# Mutational analysis of a minibinder against cytochrome c oxidase assembly factor 5

Target, cytochrome c oxidase assembly factor 5: MAEISEETTTPAQACNALRKELVNCLHMSDCMKKDGKTMGECMKKEADGVSTECRATIYSFYECRRSMLDMRTRFRGRKEV

Starting minibinder, 92 residues: GPFGLRPMTPEEIARLEAAIDRVSSDPELSPEEARRLLLEHAAINPLVVLERLGIGAVPSREEFAAMSPEEQREFVEDMIDTYVELVREGNQ

Predicted starting complex, target first:
Amino acid sequence: MAEISEETTTPAQACNALRKELVNCLHMSDCMKKDGKTMGECMKKEADGVSTECRATIYSFYECRRSMLDMRTRFRGRKEV
Amino acid sequence: GPFGLRPMTPEEIARLEAAIDRVSSDPELSPEEARRLLLEHAAINPLVVLERLGIGAVPSREEFAAMSPEEQREFVEDMIDTYVELVREGNQ
Repeated sequence: MAEISEETTTPAQACNALRKELVNCLHMSDCMKKDGKTMGECMKKEADGVSTECRATIYSFYECRRSMLDMRTRFRGRKEV
Repeated sequence: GPFGLRPMTPEEIARLEAAIDRVSSDPELSPEEARRLLLEHAAINPLVVLERLGIGAVPSREEFAAMSPEEQREFVEDMIDTYVELVREGNQ
């Protein structure tokens, strides 16, 4: 469903749009296409050939994953009132 | 808890980098073995491991230490499992 699942949906499903975007931007990057490096090599923050926009997508995906885990555990040391 | 937070030595970082390269490039390494390999390094310092994987939103040392041991394990395992799935899907 398009709504946030509150049942048994895994964290991986909740952030799928960002996941697809990051896979695509890395595949299209010079790092993977021109230099022939793997996705894992290109995800490293020191890797050349990955756009700033793609870097932002990687960070947003993992922020999404962390946020979903925080909601499941209900522990929020840093953001709760 | 199950995770340390001491700085990793240069030799430990070199081994971690080799492990990351294997996980991202070796098609014969199973997802379970990839997970085990990365968790072995995470036992030393999971925050360094997540940083070297290129994962954003890594919690501060204080935020991580405030998690219960179960929360720490669930968080670290989810991030590592997600990374393994992602890089193996992306190499196809």

The site on the target is mostly helical. It combines nonpolar and aromatic residues, including Leu22, Met39, Met43, Phe61, Tyr62 and Leu69, with the positively charged Arg19, Arg65, Arg66 and Arg72. A neighboring target loop carries Lys44, Lys45 and Glu46. The starting binder meets this surface mainly through helix 5, with further contacts from helices 1 and 4 and the loop between helices 3 and 4.

All structures and binding effects described here are computed, and none has been measured. Each variant is built on and compared with the best design so far, called the template.

## Helix 5 and its flanking contacts

Under Glu85→Ser/Asn91→His, the predicted affinity of the binder moves downward. Both positions lie in helix 5. Ser85 forms a hydrogen bond with target Arg19, which Glu85 only grazes. Asn91, however, hydrogen-bonds to the backbone of target Met39, whereas His91 finds no lasting partner. The lost bond may matter more than the new one, and the starting design remains the template.

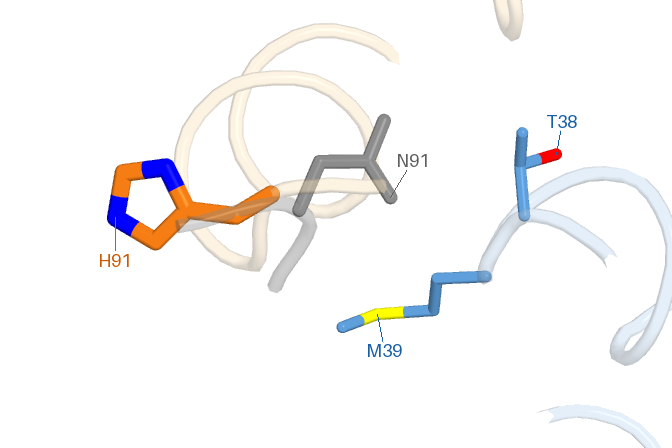
Binder Asn91→His near target Thr38 and Met39, with the old side chain in gray, the new one in orange and target residues in blue. Here and below, any dashes link polar atoms that lie close in one sampled model; the text counts only contacts that most of the models share.

For Gly56→Tyr/Met79→Glu, the computed binding verdict is unfavorable. In the binder loop, Tyr56 replaces a glancing contact with packing against target Lys45, Ile58, Tyr59 and Tyr62 and a hydrogen bond to the Met43 backbone. In helix 5, Glu79 trades methionine's packing against target Tyr62 and Arg65 for a salt bridge with Arg65, while binder Asp78 leaves target Arg65 and Leu69 for Arg72. Binder Asp21 also loses its bridge to target Lys44. Placing a charge at a packed position may cost more than the tyrosine adds.

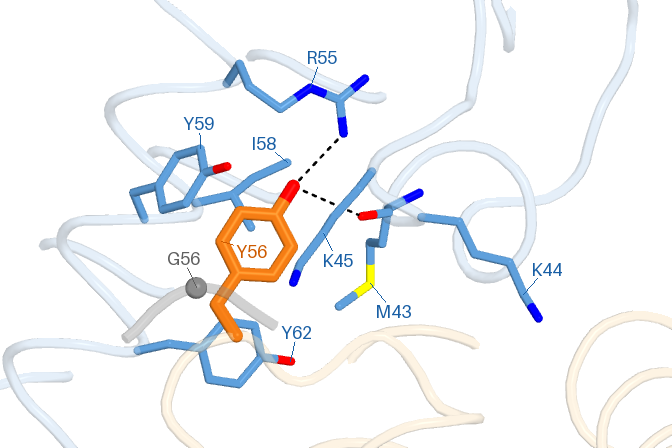
Binder Gly56→Tyr with target Met43, Lys45, Ile58, Tyr59 and Tyr62.

With Ser24→Ala/Thr82→Met, the binder is predicted to grip the target far worse. In the template, Ser24 of helix 1 hydrogen-bonds to target Thr38, and Thr82 of helix 5 rests against target Phe61 and hydrogen-bonds to Arg65. The mutations remove both hydroxyl groups, and methionine may be too long for its site. The variant has no reliable bound model in which to check these ideas.

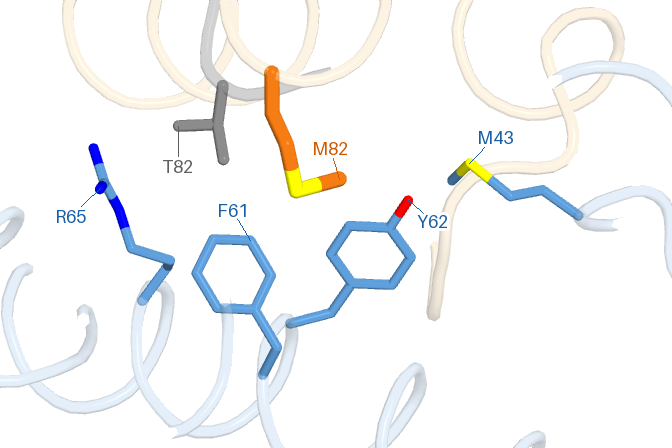
Binder Thr82→Met with target Met43, Phe61, Tyr62 and Arg65.

Under Glu74→Gln/Gln92→Phe, predicted affinity for the target goes down sharply. Glu74 of helix 5 forms a salt bridge with target Arg72, which a neutral amide cannot reproduce. The binder's terminal Gln92 only brushes target His27, so phenylalanine there might remain exposed. The variant's placement is uncertain, and neither mutation can be singled out.

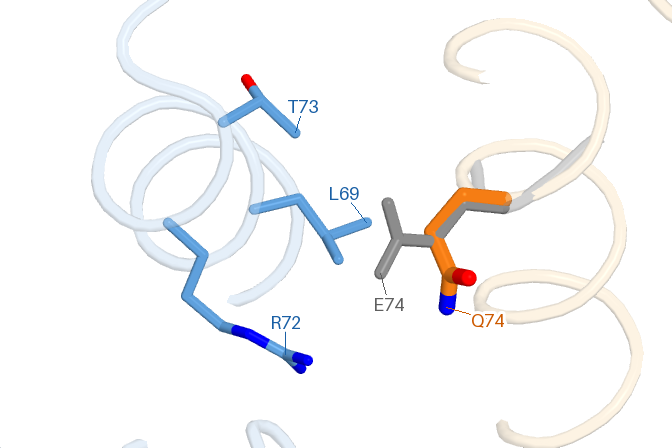
Binder Glu74→Gln, laid onto the template's pose, with target Leu69, Arg72 and Thr73.

Under Ala57→Arg/Val87→Met, the modelled affinity moves steeply downward. Ala57 in the binder loop lies against target Glu63 and makes a backbone hydrogen bond to Arg66, while Val87 of helix 5 sits against target Gly40. No dependable arrangement emerges for the variant. Both replacements are longer and could crowd places where the chains approach closely.

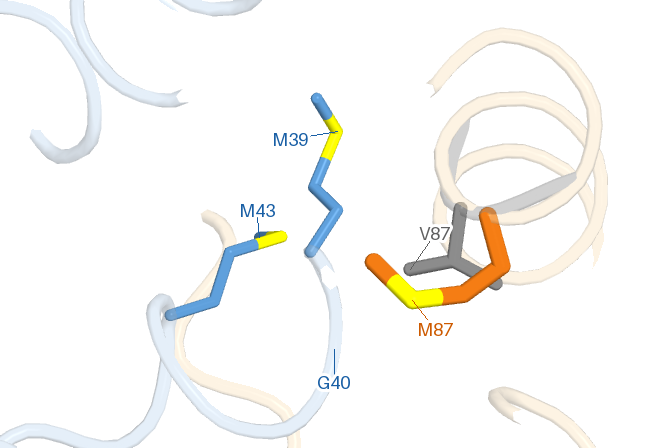
Binder Val87→Met, laid onto the template's pose, with target Met39, Gly40 and Met43.

## The surface around target Arg65 and Leu69

For Val58→Leu/Asp78→Glu, the predicted binding verdict is favorable, and this variant becomes the template. Binder loop residue 58 only skims target Arg66 in either form. In helix 5, Glu78 retains aspartate's salt bridge with target Arg65 and its packing against Leu69. Nearby, binder Phe75 gains contact with target Leu69, and binder Thr82 with target Tyr62. Glutamate's extra methylene may let the helix settle while preserving the charge pair, although Leu58 could also contribute.

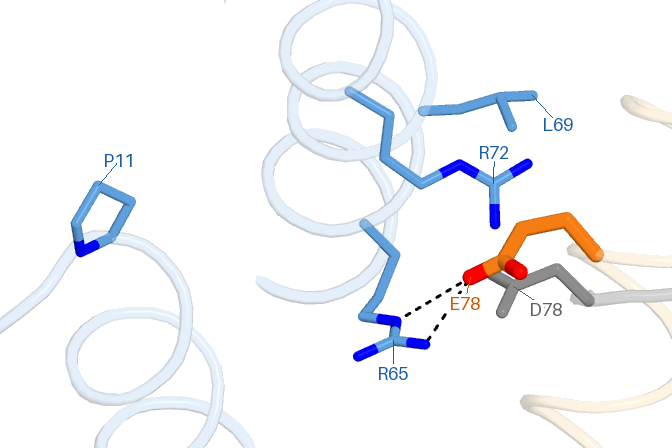
Binder Asp78→Glu with target Arg65, Leu69 and Arg72.

With Thr82→Gln/Glu85→Arg, the binder is expected to hold the target much less well. In the new template, Thr82 touches target Phe61, Tyr62 and Arg65 and hydrogen-bonds to the last, while Glu85 forms a salt bridge with target Arg19. The variant cannot be placed with confidence. Plausibly, Arg85 turns an attraction into a repulsion, and glutamine overfills the space that threonine occupies.

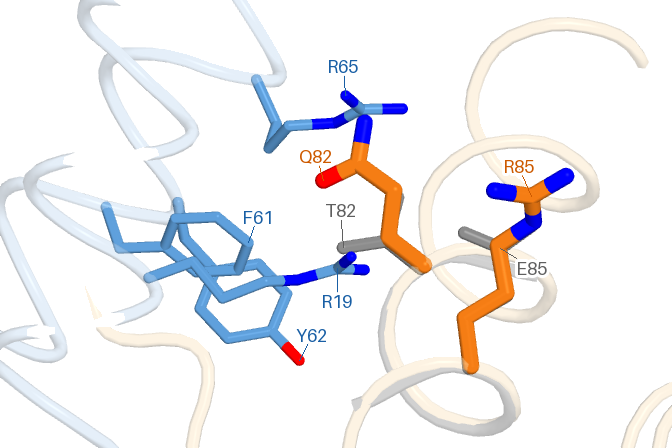
Binder Thr82→Gln/Glu85→Arg, laid onto the template's pose, with target Arg19, Phe61, Tyr62 and Arg65.

Under Thr82→Leu/Leu86→Gln, computed affinity goes down by a large margin, and the bound arrangement is again unresolved. In the template, Leu86 of helix 5 nestles against target Leu22, Met39 and Met43, a nonpolar patch that offers an amide little in exchange for shedding water. Leucine at binder position 82 adds bulk and cannot supply threonine's hydrogen bond to target Arg65. Either change could explain the loss.

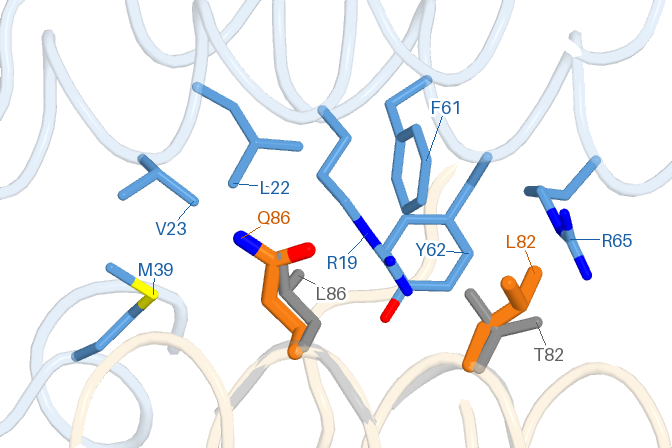
Binder Thr82→Leu/Leu86→Gln, laid onto the template's pose, with target Leu22, Met39, Phe61 and Arg65.

Under Glu17→Met/Phe75→Tyr, the binder's predicted affinity moves far downward. In helix 1, Met17 gives up the salt bridge with target Lys44 and makes no stable contact in its place. In helix 5, Tyr75 lies against target Arg66 and Leu69 just as phenylalanine does, and binder Leu86 gains contact with target Phe61. The missing bridge is the most visible explanation, but a penalty from the added hydroxyl is not excluded.

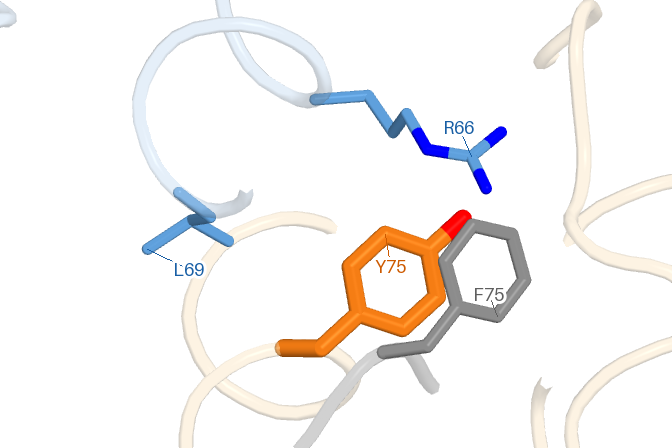
Binder Phe75→Tyr with target Arg66 and Leu69.

For Glu17→Asn/Glu78→Gln, the modelled binding verdict is strongly unfavorable. Asn17 loses the link to target Lys44, and Gln78 stays against target Leu69 but forfeits the salt bridge with Arg65. The bridge between binder Glu85 and target Arg19 also disappears. Extra packing of binder Leu86 against target Phe61 and Tyr62 does not compensate, which suggests that charge pairing matters on this basic surface.

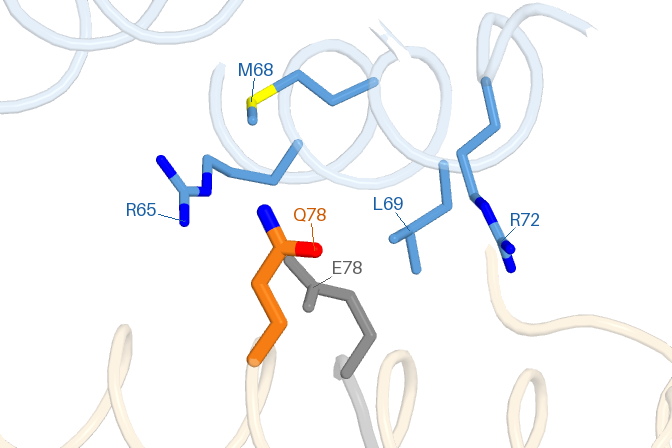
Binder Glu78→Gln with target Arg65, Met68, Leu69 and Arg72.

With Ser24→Asn/Thr82→Asp, the binder is predicted to grip the target better, and both mutations enter the template. Asn24 exchanges serine's hydrogen bond to target Thr38 for packing against that residue and a hydrogen bond to the Gly40 backbone. Asp82 stays against target Phe61 and Arg65 and now forms a salt bridge with the arginine. Elsewhere, binder Arg52 pairs with target Glu46 but approaches the like-charged Lys44, and binder Phe75 loses contact with target Arg66. A short polar side chain at position 82 fits the results so far, although no variant isolates its effect.

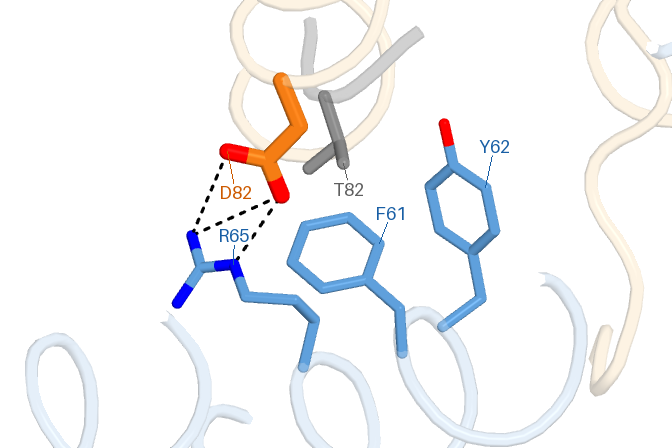
Binder Thr82→Asp with target Phe61, Tyr62 and Arg65.

Under Glu74→Val/Val87→Ser, expected affinity for the target goes down. Val74 touches target Thr73 but lacks glutamate's salt bridge with Arg72 and its packing against Leu69. Ser87 loses valine's nonpolar contact with target Met39, and binder Asn24 disengages from target Thr38 and Gly40. Helix 5 thus appears to lose support toward both ends.

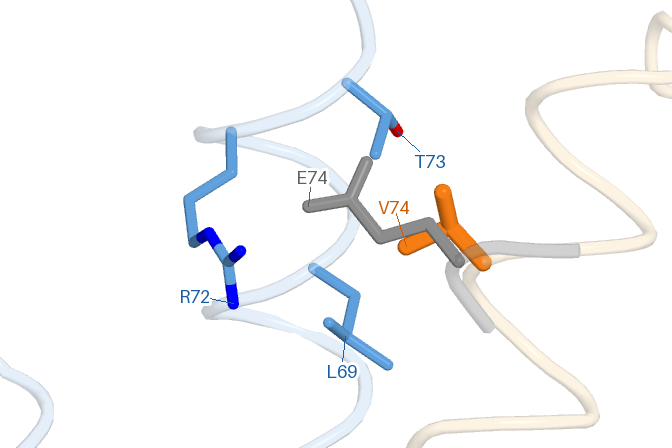
Binder Glu74→Val with target Leu69, Arg72 and Thr73.

## The binder loop and the surface around target Tyr62

Under Gly54→Tyr/Ile55→Phe, the computed affinity moves sharply downward. Gly54 in the binder loop makes only marginal contacts, whereas Tyr54 takes over the packing against target Tyr62 from residue 55. Phe55 instead meets target Lys44, Lys45 and Ile58. The salt bridges from binder Glu17 to target Lys44 and from binder Glu51 to target Lys45 are lost, suggesting that the rings are accommodated at their expense.

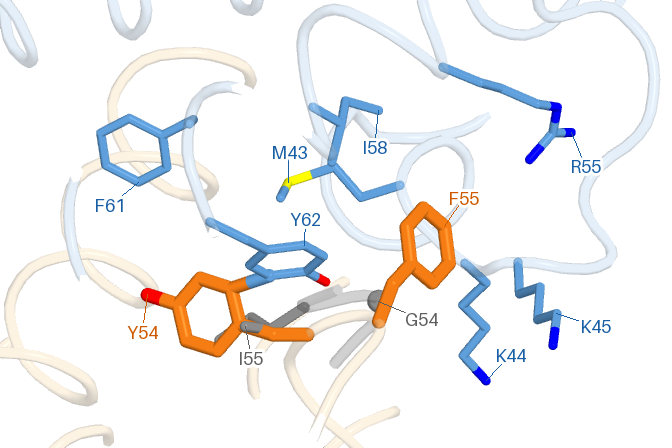
Binder Gly54→Tyr/Ile55→Phe with target Lys44, Lys45, Ile58 and Tyr62.

For Gly54→Val/Leu86→Phe, the predicted binding verdict is highly unfavorable. In this template, Leu86 fits against target Arg19, Leu22 and Phe61, where a rigid ring may be too large. Valine at position 54 could also restrict a loop shape that glycine permits. Both explanations are tentative because the variant yields no trustworthy complex.

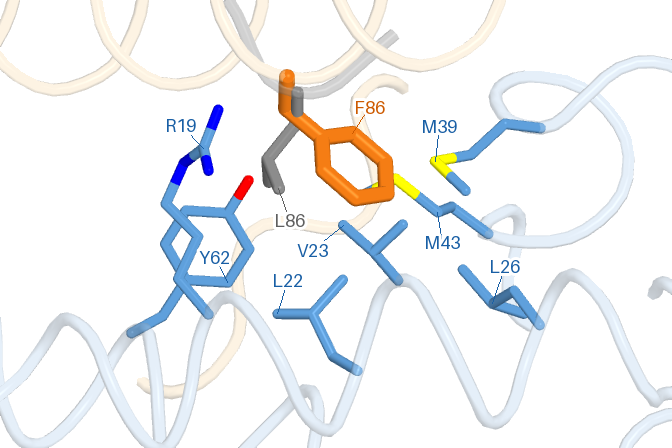
Binder Leu86→Phe, laid onto the template's pose, with target Arg19, Leu22, Met39 and Met43.

With Ile55→Ala/Pro59→Ile, the binder's modelled grip stays about the same, and the template is retained. Ala55 still touches target Tyr62, and Ile59 still touches target Arg66. Binder Leu58 gains packing against both, while binder Ala57 leaves target Tyr59 and Glu63, and binder Glu51 loses its bridge to target Lys45. The loop seems to redistribute its contacts at little net cost.

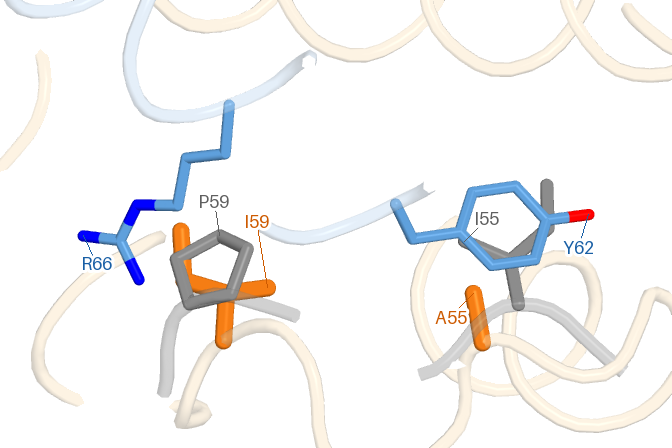
Binder Ile55→Ala/Pro59→Ile with target Tyr62 and Arg66.

Under Arg52→Tyr/Ala57→Met, predicted affinity goes down steeply. Tyr52 in helix 3 keeps the backbone hydrogen bond to target Lys44 and removes the like-charge encounter there, but loses the salt bridge with Glu46. Met57 extends alanine's packing to target Tyr62 and Arg66. However, binder Glu17 and Glu51 lose their bridges to target Lys44 and Lys45, and the broken charge pairs probably outweigh the broader packing.

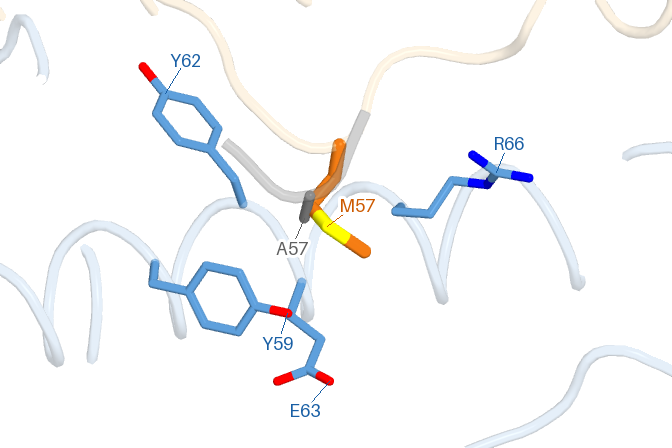
Binder Ala57→Met with target Tyr59, Tyr62, Glu63 and Arg66.

## The interface as a whole

The best design carries Ser24→Asn/Val58→Leu/Asp78→Glu/Thr82→Asp. It is predicted to bind far better than the starting design, and its interface is modelled with confidence.

Final sequence: GPFGLRPMTPEEIARLEAAIDRVNSDPELSPEEARRLLLEHAAINPLVVLERLGIGALPSREEFAAMSPEEQREFVEEMIDDYVELVREGNQ

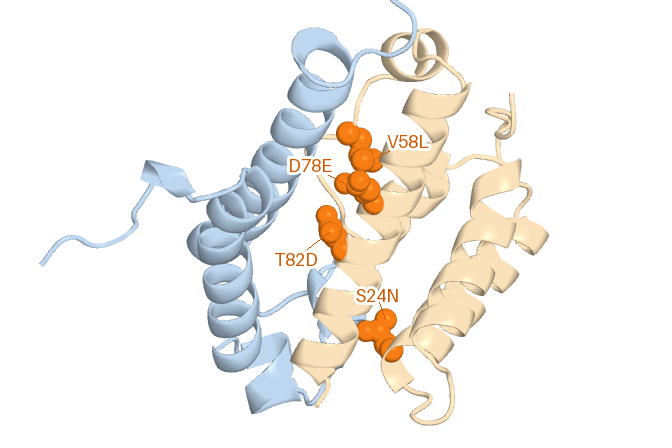
The whole final complex, with the target in pale blue, the binder in pale orange and side chains that differ from the start as orange spheres.

The predictions favor an acidic face on binder helix 5 that matches the target's arginines: Glu74 for Arg72, Glu78 for Arg65 and Arg72, a compact Asp82 for Arg65, and Glu89 for Arg19. Around that helix, binder Glu17, Glu51, Arg52 and Glu63 pair with target Lys44, Lys45, Glu46 and Arg66, respectively. Every variant seen to lose the Glu17 bridge is predicted to bind far worse, although each also has other changes.

Among these charges, the favored binder keeps nonpolar packing through Phe75, Met79, Leu86 and Val87, and uses the amides of Asn24 and Asn91 to hydrogen-bond to the target backbone. Its loop stays small at positions 54 and 57, while alanine at 55 and isoleucine at 59 are tolerated together.

Because all mutations come in pairs, preferences at single positions remain inferences. On the binder, the predictions argue against neutralizing or reversing the paired acids, lengthening residue 82, charging residue 79, making residue 86 polar or aromatic, and adding loop bulk that gains packing at the cost of salt bridges.